User: Which surface of this STAS domain-containing protein from Myxococcota does the minibinder cover?

Target sequence: MAVQARNAFSIEVGTHDGEDVVTIAGVIDENADLSPLATLGERPVRVHLRGVRRINSYGVRTWIDAIRQIPAGTPVRLVHCPPPVVDQCNMVAGFAGHGVLESFYAPMTCTECDEQLDQLFETEACRANGGRLPATPCPRCGRNMEVDDLEEQYLLFVREGS

Starting binder sequence: DITREIKKLAKRVELYAKFLLAMIEEGDPSFSLDSPQGRHIYRLLKTNRAAVEARLKAGVSPEDEALLKELLAELDDAIRKAEALS

This is the structural model for those sequences.
């Protein structure tokens, strides 16, 4: 049955175009083994986080310990960060270590037709837009969607430089 | 829509209060008001308390007022707990 696999922690590492690409999914808690991330440093690191469903406080410590083992001179980019990861980046100083949160999802809602979607944004596009989410037309009605959150607080990492 | 804004405030208050309680219960050594992490969380709690108070001052429906007062109490409790650790 797939229910346990959907929440099951997984981490995969590959090398693509001179980067170490790490894909993490599931629940990051006391049972998550982040050692494959902690041993990187020879190449720039790109961490794909779309599949992360939840991080508890034990998981946050394990994550911090792992990311800090990557040498400070090694570029680290967190990409496709889902709301649980974005929230941690906003709440935990140094969550990205010496890296950056490059792209993230935000839960968007159209108040006219109740359409909902998770929209991918690039952090630099938000910075170029005065620290605000760029316009997101509703795919159903074309009106601009709103984030289902307090935008300023969801984007705190954008303004404070993470 | 003011009610939607209040629901978003509720989400933020709940998120921060849960985060604080987890840090306290799990004995995270990084959570001290003397640390950068502790000062950051404390600032977030105070910012949201100010936002809840501002919404109450602006006037809302009786139902929304009750919710905002509950959020304020939750925030005051979290702030008090954080200050007790200093």
């Amino acid at each position: 049955m797939a229910v346990q696999a959907r929440n099951a922690f997984s981490i995969e590492v590959g090398t693509h175009d001179g980067e170490d690409v790490v894909t993490i999914a599931g629940v990051i808690d006391e049972n998550a083994d982040l050692s494959p991330l902690a041993t990187l440093g020879e190449r720039p690191v790109r961490v794909h986080l779309r599949g992360v469903r939840r991080i508890n406080s034990y998981g946050v410590r394990t994550w911090i310990d792992a990311i800090r083992q990557i040498p400070a001179g090694t570029p680290v980019r967190l990409v496709h960060c889902p709301p649980p990861v974005v929230d941690q980046c906003n709440m935990v100083a140094g969550f990205a270590g010496h890296g950056v949160l490059e792209s993230f999802y935000a839960p968007m809602t159209c108040t006219e037709c109740d359409e909902q979607l998770d929209q991918l944004f690039e952090t630099e596009a938000c910075r170029a837009n005065g620290g605000r989410l760029p316009a997101t037309p509703c795919p159903r009605c074309g009106r601009n969607m709103e984030v289902d959150d307090l935008e300023e607080q969801y984007l705190l990492f954008v303004r404070e430089g993470s | 829509d003011i009610t939607r804004e209040i629901k978003k405030l509720a989400k933020r208050v709940e998120l921060y209060a849960k985060f604080l309680l987890a840090m306290i219960e799990e004995g995270d050594p990084s959570f001290s008001l003397d640390s950068p992490q502790g000062r950051h969380i404390y600032r977030l709690l105070k910012t949201n308390r100010a936002a809840v108070e501002a919404r109450l001052k602006a006037g809302v429906s009786p139902e929304d007022e009750a919710l905002l007062k509950e959020l304020l109490a939750e925030l005051d409790d979290a702030i008090r707990k954080a200050e007790a650790l200093s």

Reply: It covers a stretch of helices and loops running from the target's Ser57 and Arg61, across Met91 and Val92, to an acidic loop spanning Glu146 to Leu150. The binder meets it with its first two helices. All structures and outcomes here come from computer modelling, with no binding measured.

User: What does changing the binder's methionine 23 to glutamine do?

Reply: Met23, in the first helix, has no steady contact with the target. The mutation is predicted to leave binding about the same. Gln23 only grazes the target's Ser57, and the binder's Gln37 loses its backbone hydrogen bonds to Met91 and Ala93. The starting design remains the template, the best design so far, on which each variant is built.

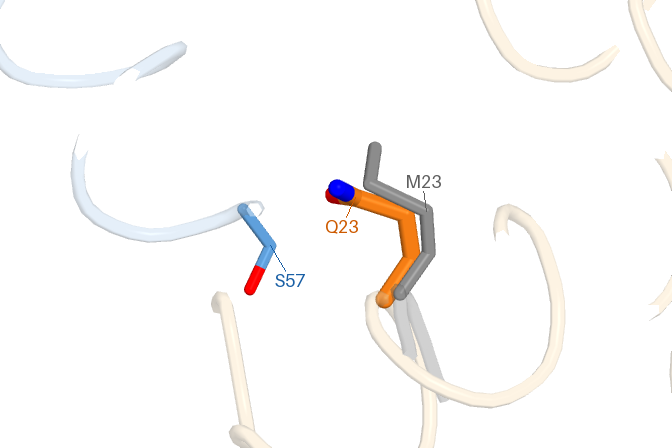
Methionine 23 to glutamine beside Ser57, with the old side chain gray, the new one orange and target residues blue. The close-ups each come from a single predicted structure, whose polar contacts are dashed; the text counts only contacts that most of the models share.

User: What about alanine 17 to valine, methionine 23 to glutamine and glutamate 26 to arginine together?

Reply: Of these first-helix residues, only Glu26 holds steady contacts, hydrogen bonding to the target's Ser57 and resting on Tyr58. This variant is expected to enhance affinity and becomes the template, with all three mutations carried forward. Val17 stays off the target, while Gln23 leans on Ser57. Arg26 bonds to the Ser57 backbone and lies along Tyr58 and Arg61, despite the latter's like charge. Fuller coverage of this edge may help, but no single mutation can be credited.

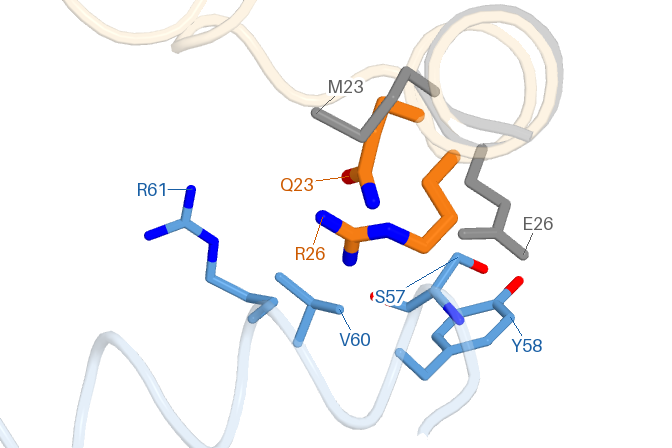
Glutamate 26 to arginine and methionine 23 to glutamine, with the target's Ser57, Tyr58, Val60 and Arg61.

User: And aspartate 28 to serine?

Reply: Asp28, in a binder loop, forms a salt bridge with the target's Arg61. No real change in affinity is expected, so the template stays. Ser28 makes no lasting contact, and Arg26 loses its hydrogen bond, suggesting that neither interaction contributes much.

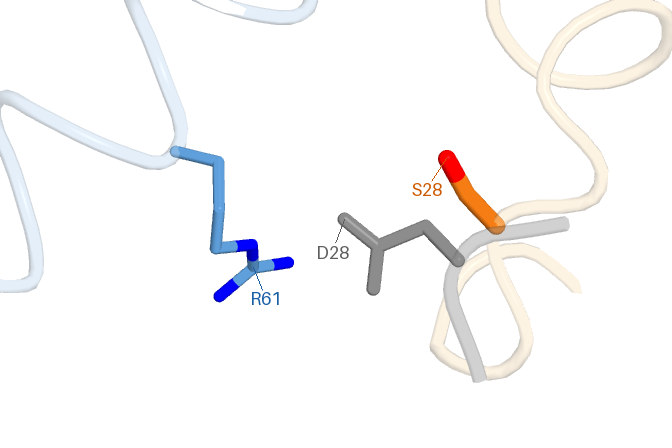
Aspartate 28 to serine near the target's Arg61.

User: How about aspartate 28 to glutamate?

Reply: This lengthens the acid that pairs with the target's Arg61. Predicted binding again holds level, and the template is kept. Glu28 preserves the bridge, while Arg26 loses its hydrogen bond. The position seems tolerant.

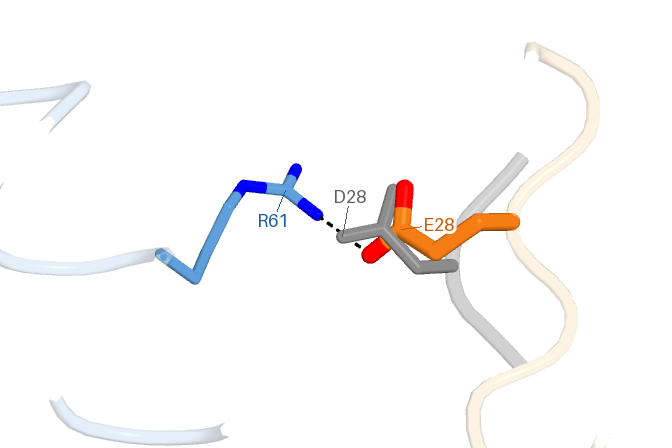
Aspartate 28 to glutamate, shown with the target's Arg61.

User: What happens with lysine 8 to tyrosine?

Reply: From the first helix, Lys8 pairs with the target's Glu146, bonds to the Val147 backbone and lies against Asp148, Asp149 and Leu150. The mutation is predicted to make little difference to binding and is not adopted. Tyr8 covers those last three residues and hydrogen bonds to Asp148, with which the binder's Arg4 now forms a salt bridge. These contacts may offset the lost charge.

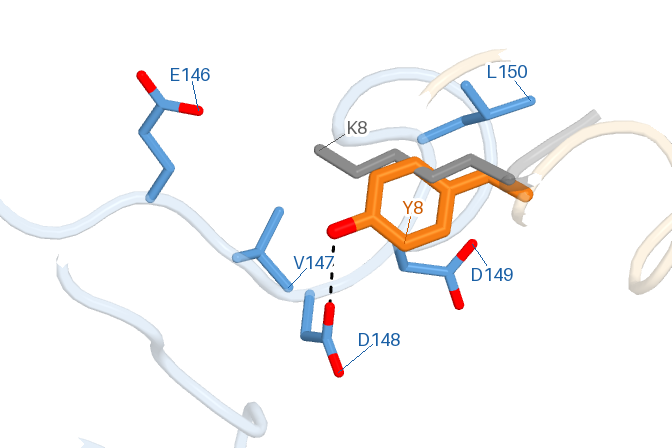
Lysine 8 to tyrosine against the target loop from Glu146 to Leu150.

User: Take leucine 15 to tryptophan, histidine 40 to valine and leucine 44 to valine.

Reply: Leu15 rests on the target's Asp87 and Met91. In the second helix, His40 bonds to the Asn90 backbone and touches Met91, while Leu44 brushes Asn90, Met91 and Leu156. The combination is predicted to impair binding severely, so the template stands. No reliable bound arrangement emerges. Tryptophan could crowd Met91 and the valines could leave gaps, but their effects cannot be separated.

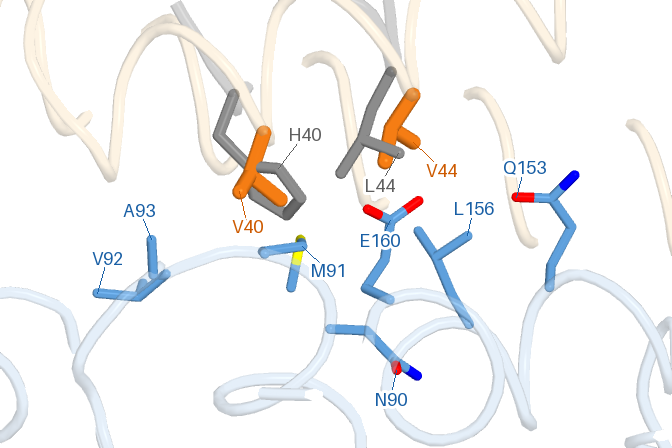
Histidine 40 to valine and leucine 44 to valine, with target residues including Asn90, Met91 and Leu156.

User: What about lysine 8 to alanine?

Reply: Lys8 is the residue reaching the target's Glu146 and Val147. This mutation is expected to reduce affinity and is set aside. Ala8 touches only Asp149 and Leu150, although the binder's Arg4 picks up the Val147 bond. Since tyrosine is tolerated, the position probably needs reach and hydrogen bonding more than charge.

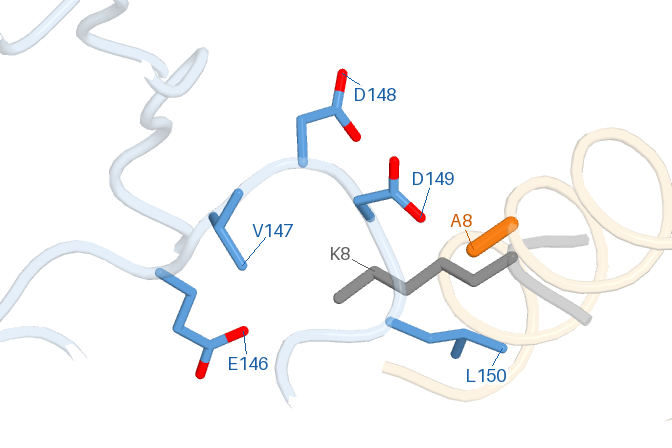
Lysine 8 to alanine beside the target's Glu146, Val147, Asp148, Asp149 and Leu150.

User: And tyrosine 16 to phenylalanine?

Reply: Tyr16, in the first helix, sits against the target's Met91 and hydrogen bonds to Gln153. The swap is predicted to impair binding, leaving the template in place. Phe16 keeps the Met91 contact but cannot bond to Gln153, so the hydroxyl likely matters. Arg26 also loses its hydrogen bond, though it does so in neutral variants too.

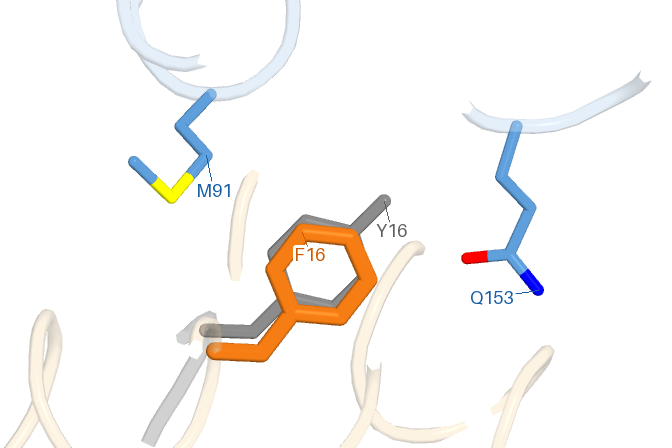
Tyrosine 16 to phenylalanine, with the target's Met91 and Gln153.

User: How do phenylalanine 19 to leucine, glutamine 23 to serine and serine 30 to aspartate fare together?

Reply: Phe19, in the first helix, nestles against the target's Val60, Met91 and Val92. Gln23 touches Ser57, and the loop residue Ser30 hydrogen bonds to Arg61. Together the mutations are expected to reduce affinity, and none is kept. Leu19 reaches only Met91, Ser23 and Asp30 have no steady partners, and Arg26 slips off Tyr58. Thinner packing on the hydrophobic patch is one plausible cause among several.

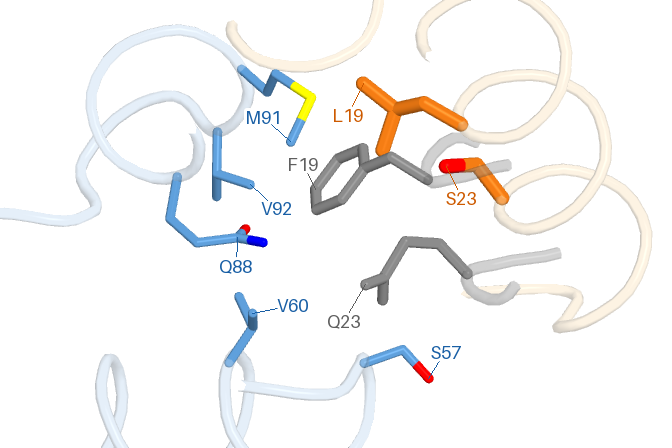
Phenylalanine 19 to leucine and glutamine 23 to serine, near the target's Ser57, Val60, Met91 and Val92.

User: Consider arginine 4 to alanine, aspartate 28 to valine and isoleucine 41 to methionine.

Reply: In this template, Arg4 of the first helix pairs with the target's Glu146, Asp28 pairs with Arg61, and Ile41 of the second helix skims Met91. The set is predicted to impair binding and is dropped. Ala4 loses contact, Val28 only grazes Arg61, and Met41 still skims Met91. The binder's Lys8 also lets go of Glu146. Because serine is tolerated at position 28, losses at the acidic loop seem the likelier cause, though this is not isolated.

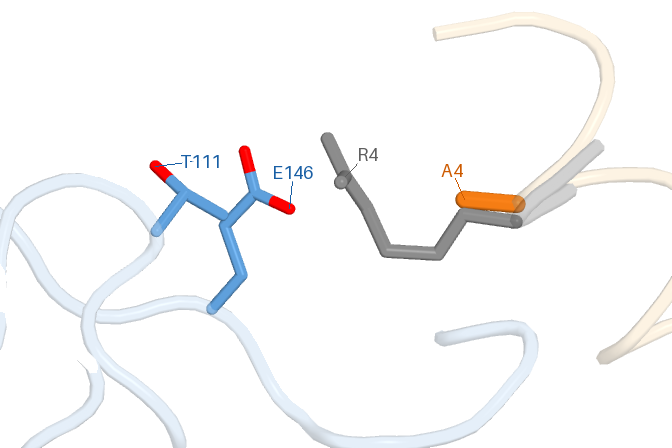
Arginine 4 to alanine, with the target's Thr111 and Glu146.

User: What of leucine 9 to phenylalanine, arginine 12 to asparagine and leucine 15 to threonine?

Reply: All lie in the first helix. Leu9 touches the target's Leu150, and Leu15 touches Asp87 and Met91. Arg12 forms salt bridges with Asp87 and Asp149 while lying against Leu150 and Gln153. This variant is expected to reduce affinity sharply, so the template stays. The model finds no dependable placement for it. Removing a positive charge between acids could contribute, as could altered packing on either side.

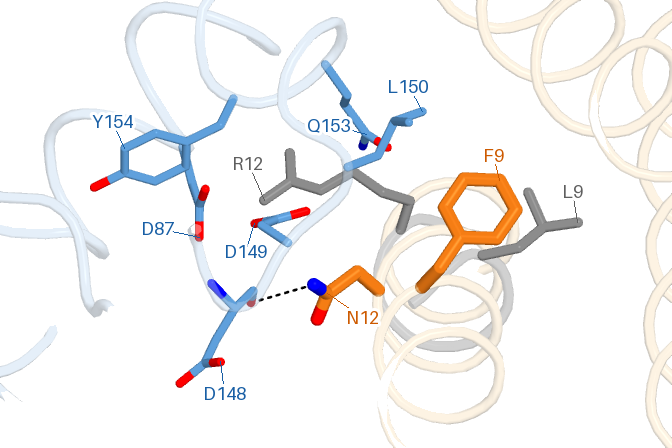
Arginine 12 to asparagine and leucine 9 to phenylalanine, facing the target's Asp87, Asp149, Leu150 and Gln153.

User: And arginine 12 to leucine, leucine 15 to isoleucine and arginine 43 to methionine?

Reply: Arg12 bridges the target's Asp87 and Asp149, Leu15 meets Asp87 and Met91, and Arg43 in the second helix pairs with Glu160. These mutations are predicted to impair binding greatly and are not retained. Leu12 keeps only Leu150 and Gln153, Ile15 only Met91, and Met43 nothing steady. The binder shifts, gaining contacts through Phe19 and Phe31 but losing hydrogen bonds from Lys8, Lys11 and Tyr16. The missing salt bridges may have held it in register.

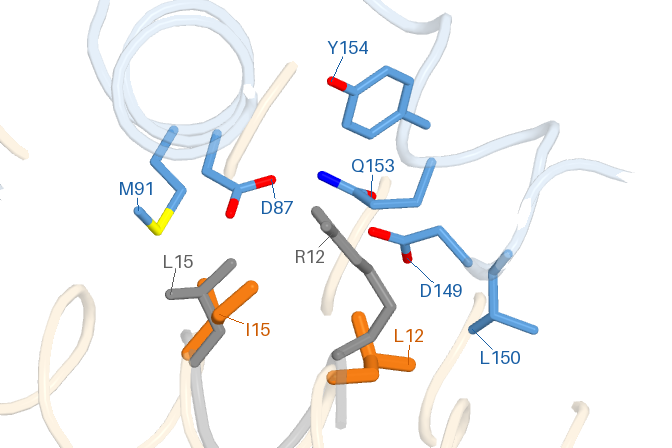
Arginine 12 to leucine and leucine 15 to isoleucine, with the target's Asp87, Met91, Asp149 and Leu150.

User: What about lysine 8 to proline, arginine 12 to leucine and arginine 26 to glutamine?

Reply: Lys8 engages the target's acidic loop, Arg12 its Asp87 and Asp149, and Arg26 its Ser57, Tyr58 and Arg61. Affinity is expected to be greatly reduced, and the template stands. With no trustworthy complex to inspect, the cause is uncertain. Proline tends to disrupt helices, and leucine cannot pair with acids.

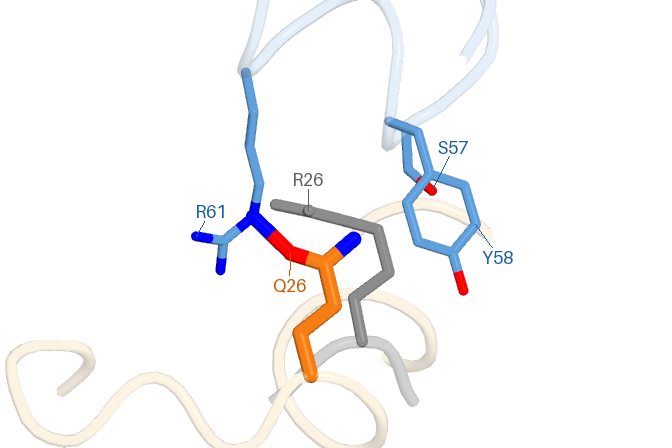
Arginine 26 to glutamine, with the target's Ser57, Tyr58 and Arg61.

User: How does arginine 26 to tyrosine do?

Reply: Arg26 bonds to the target's Ser57 backbone and lies along Tyr58 and Arg61. Binding is predicted to be essentially unchanged, so arginine stays. Tyr26 touches only Ser57, and the binder's Asp28 loses its salt bridge. This edge apparently accepts quite different side chains.

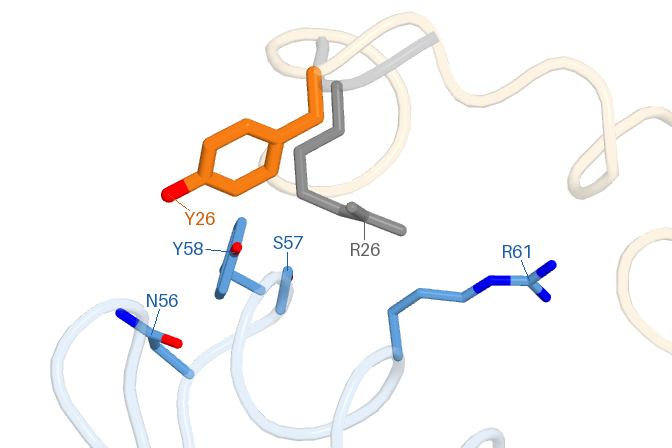
Arginine 26 to tyrosine near the target's Asn56, Ser57, Tyr58 and Arg61.

User: And arginine 12 to lysine?

Reply: Arg12 links the target's Asp87 and Asp149 and rests on Leu150 and Gln153. The mutation is predicted to improve binding, and this variant becomes the template. Lys12 keeps all those contacts. In the second helix, His40 now meets the target's Ala93 and Leu44 settles on Leu156, while the binder's Lys11 loses a bridge to Asp149. The slimmer lysine may let the helices seat more closely while still satisfying the acids.

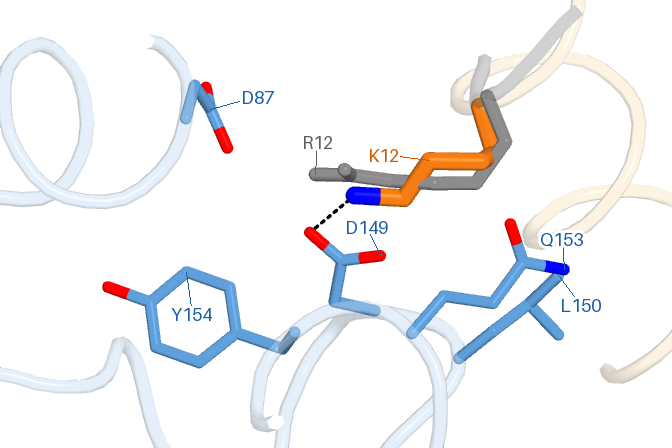
Arginine 12 to lysine among the target's Asp87, Asp149, Leu150, Gln153 and Tyr154.

User: What does arginine 4 to glutamine do?

Reply: Arg4 now rests against the target's Thr111. The change is expected to reduce affinity and is not carried forward. Gln4 makes no steady contact, and the binder's His40 and Leu44 come away from Ala93 and Leu156. Arginine's length, or its charge near the acidic loop, may steady this end.

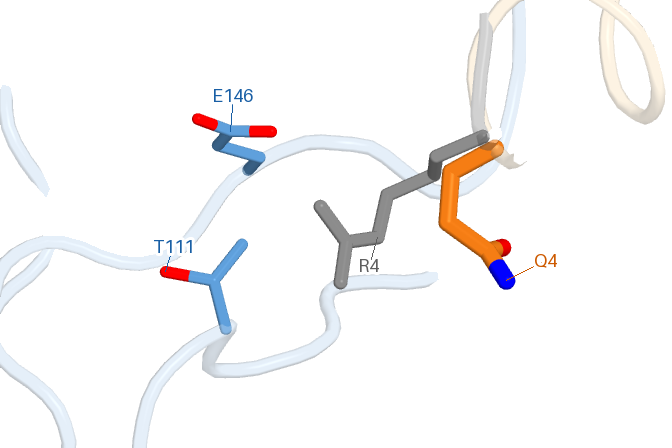
Arginine 4 to glutamine, with the target's Thr111 and Glu146.

User: How about leucine 44 to glycine?

Reply: Leu44 sits against the target's Leu156. This single mutation is predicted to impair binding severely, so leucine stays. Gly44 has no steady contact, and the binder's Tyr16 loses its bond to Gln153. Glycine probably both leaves a hydrophobic gap and loosens the second helix.

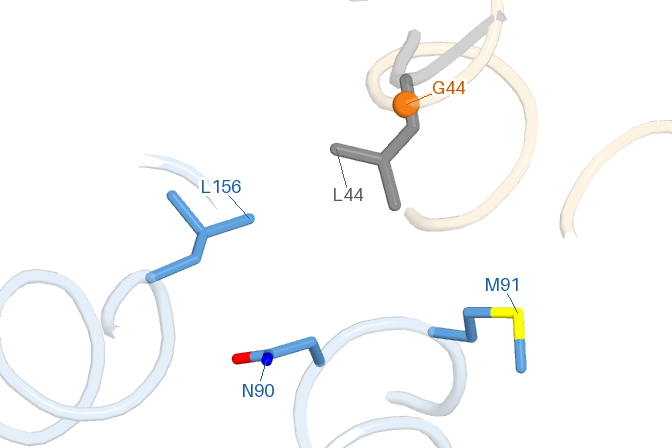
Leucine 44 to glycine near the target's Asn90, Met91 and Leu156.

User: And arginine 4 to alanine, phenylalanine 19 to leucine and arginine 26 to lysine?

Reply: Arg4 touches the target's Thr111, Phe19 its Met91 and Val92, and Arg26 its Ser57 and Tyr58. The combination is expected to reduce affinity steeply, and the template is kept. No convincing docking is found. Trimming contacts all along the first helix may add up, but individual contributions are unknown.

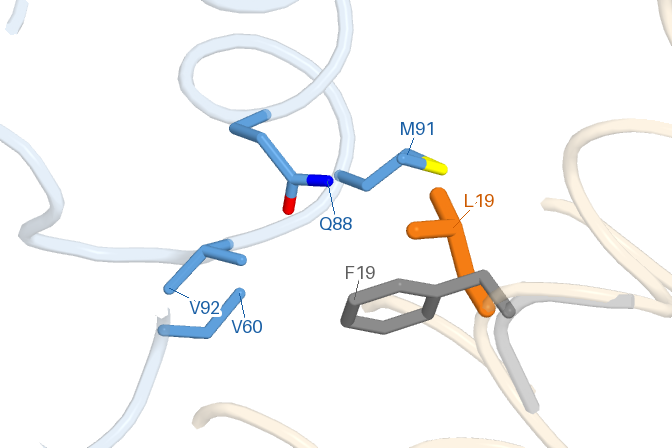
Phenylalanine 19 to leucine, with the variant overlaid on the earlier design's pose beside the target's Val60, Gln88, Met91 and Val92.

User: Which design comes out best overall?

Reply: The one carrying arginine 12 to lysine, alanine 17 to valine, methionine 23 to glutamine and glutamate 26 to arginine. It is predicted to improve binding over the start, with a confidently modelled interface.

Final binder sequence: DITREIKKLAKKVELYVKFLLAQIERGDPSFSLDSPQGRHIYRLLKTNRAAVEARLKAGVSPEDEALLKELLAELDDAIRKAEALS

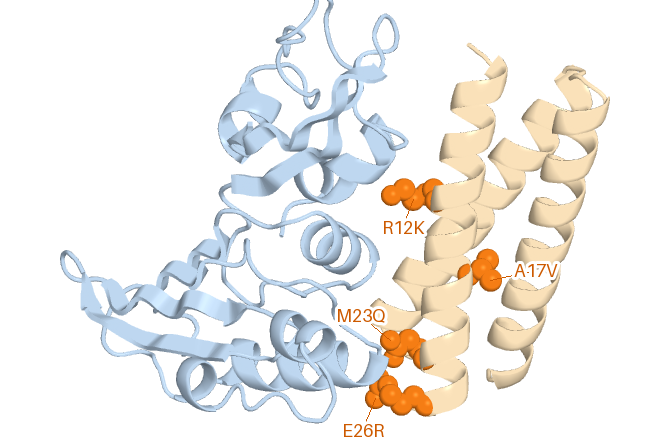
The whole final complex, with the target pale blue, the binder pale orange and the side chains that differ from the start as orange spheres.

User: What does this target want from a binder?

Reply: The predictions favor a positive charge at binder position 12, lysine over arginine, between the target's Asp87 and Asp149. They also favor arginine at 4, a long hydrogen-bonding side chain at 8 against the acidic loop, tyrosine at 16 to reach Gln153, and leucine at 44 against Leu156.

The binder's Leu15, Phe19 and His40 surround the target's Met91 and look worth keeping, although they change only in combinations. Positions 26 and 28, near the target's Ser57 and Arg61, appear more forgiving.

The models argue against shortening the side chains at 4 and 8, removing the hydroxyl at 16 or placing glycine at 44. With less certainty, they also disfavor a neutral residue at 12 and proline in the first helix.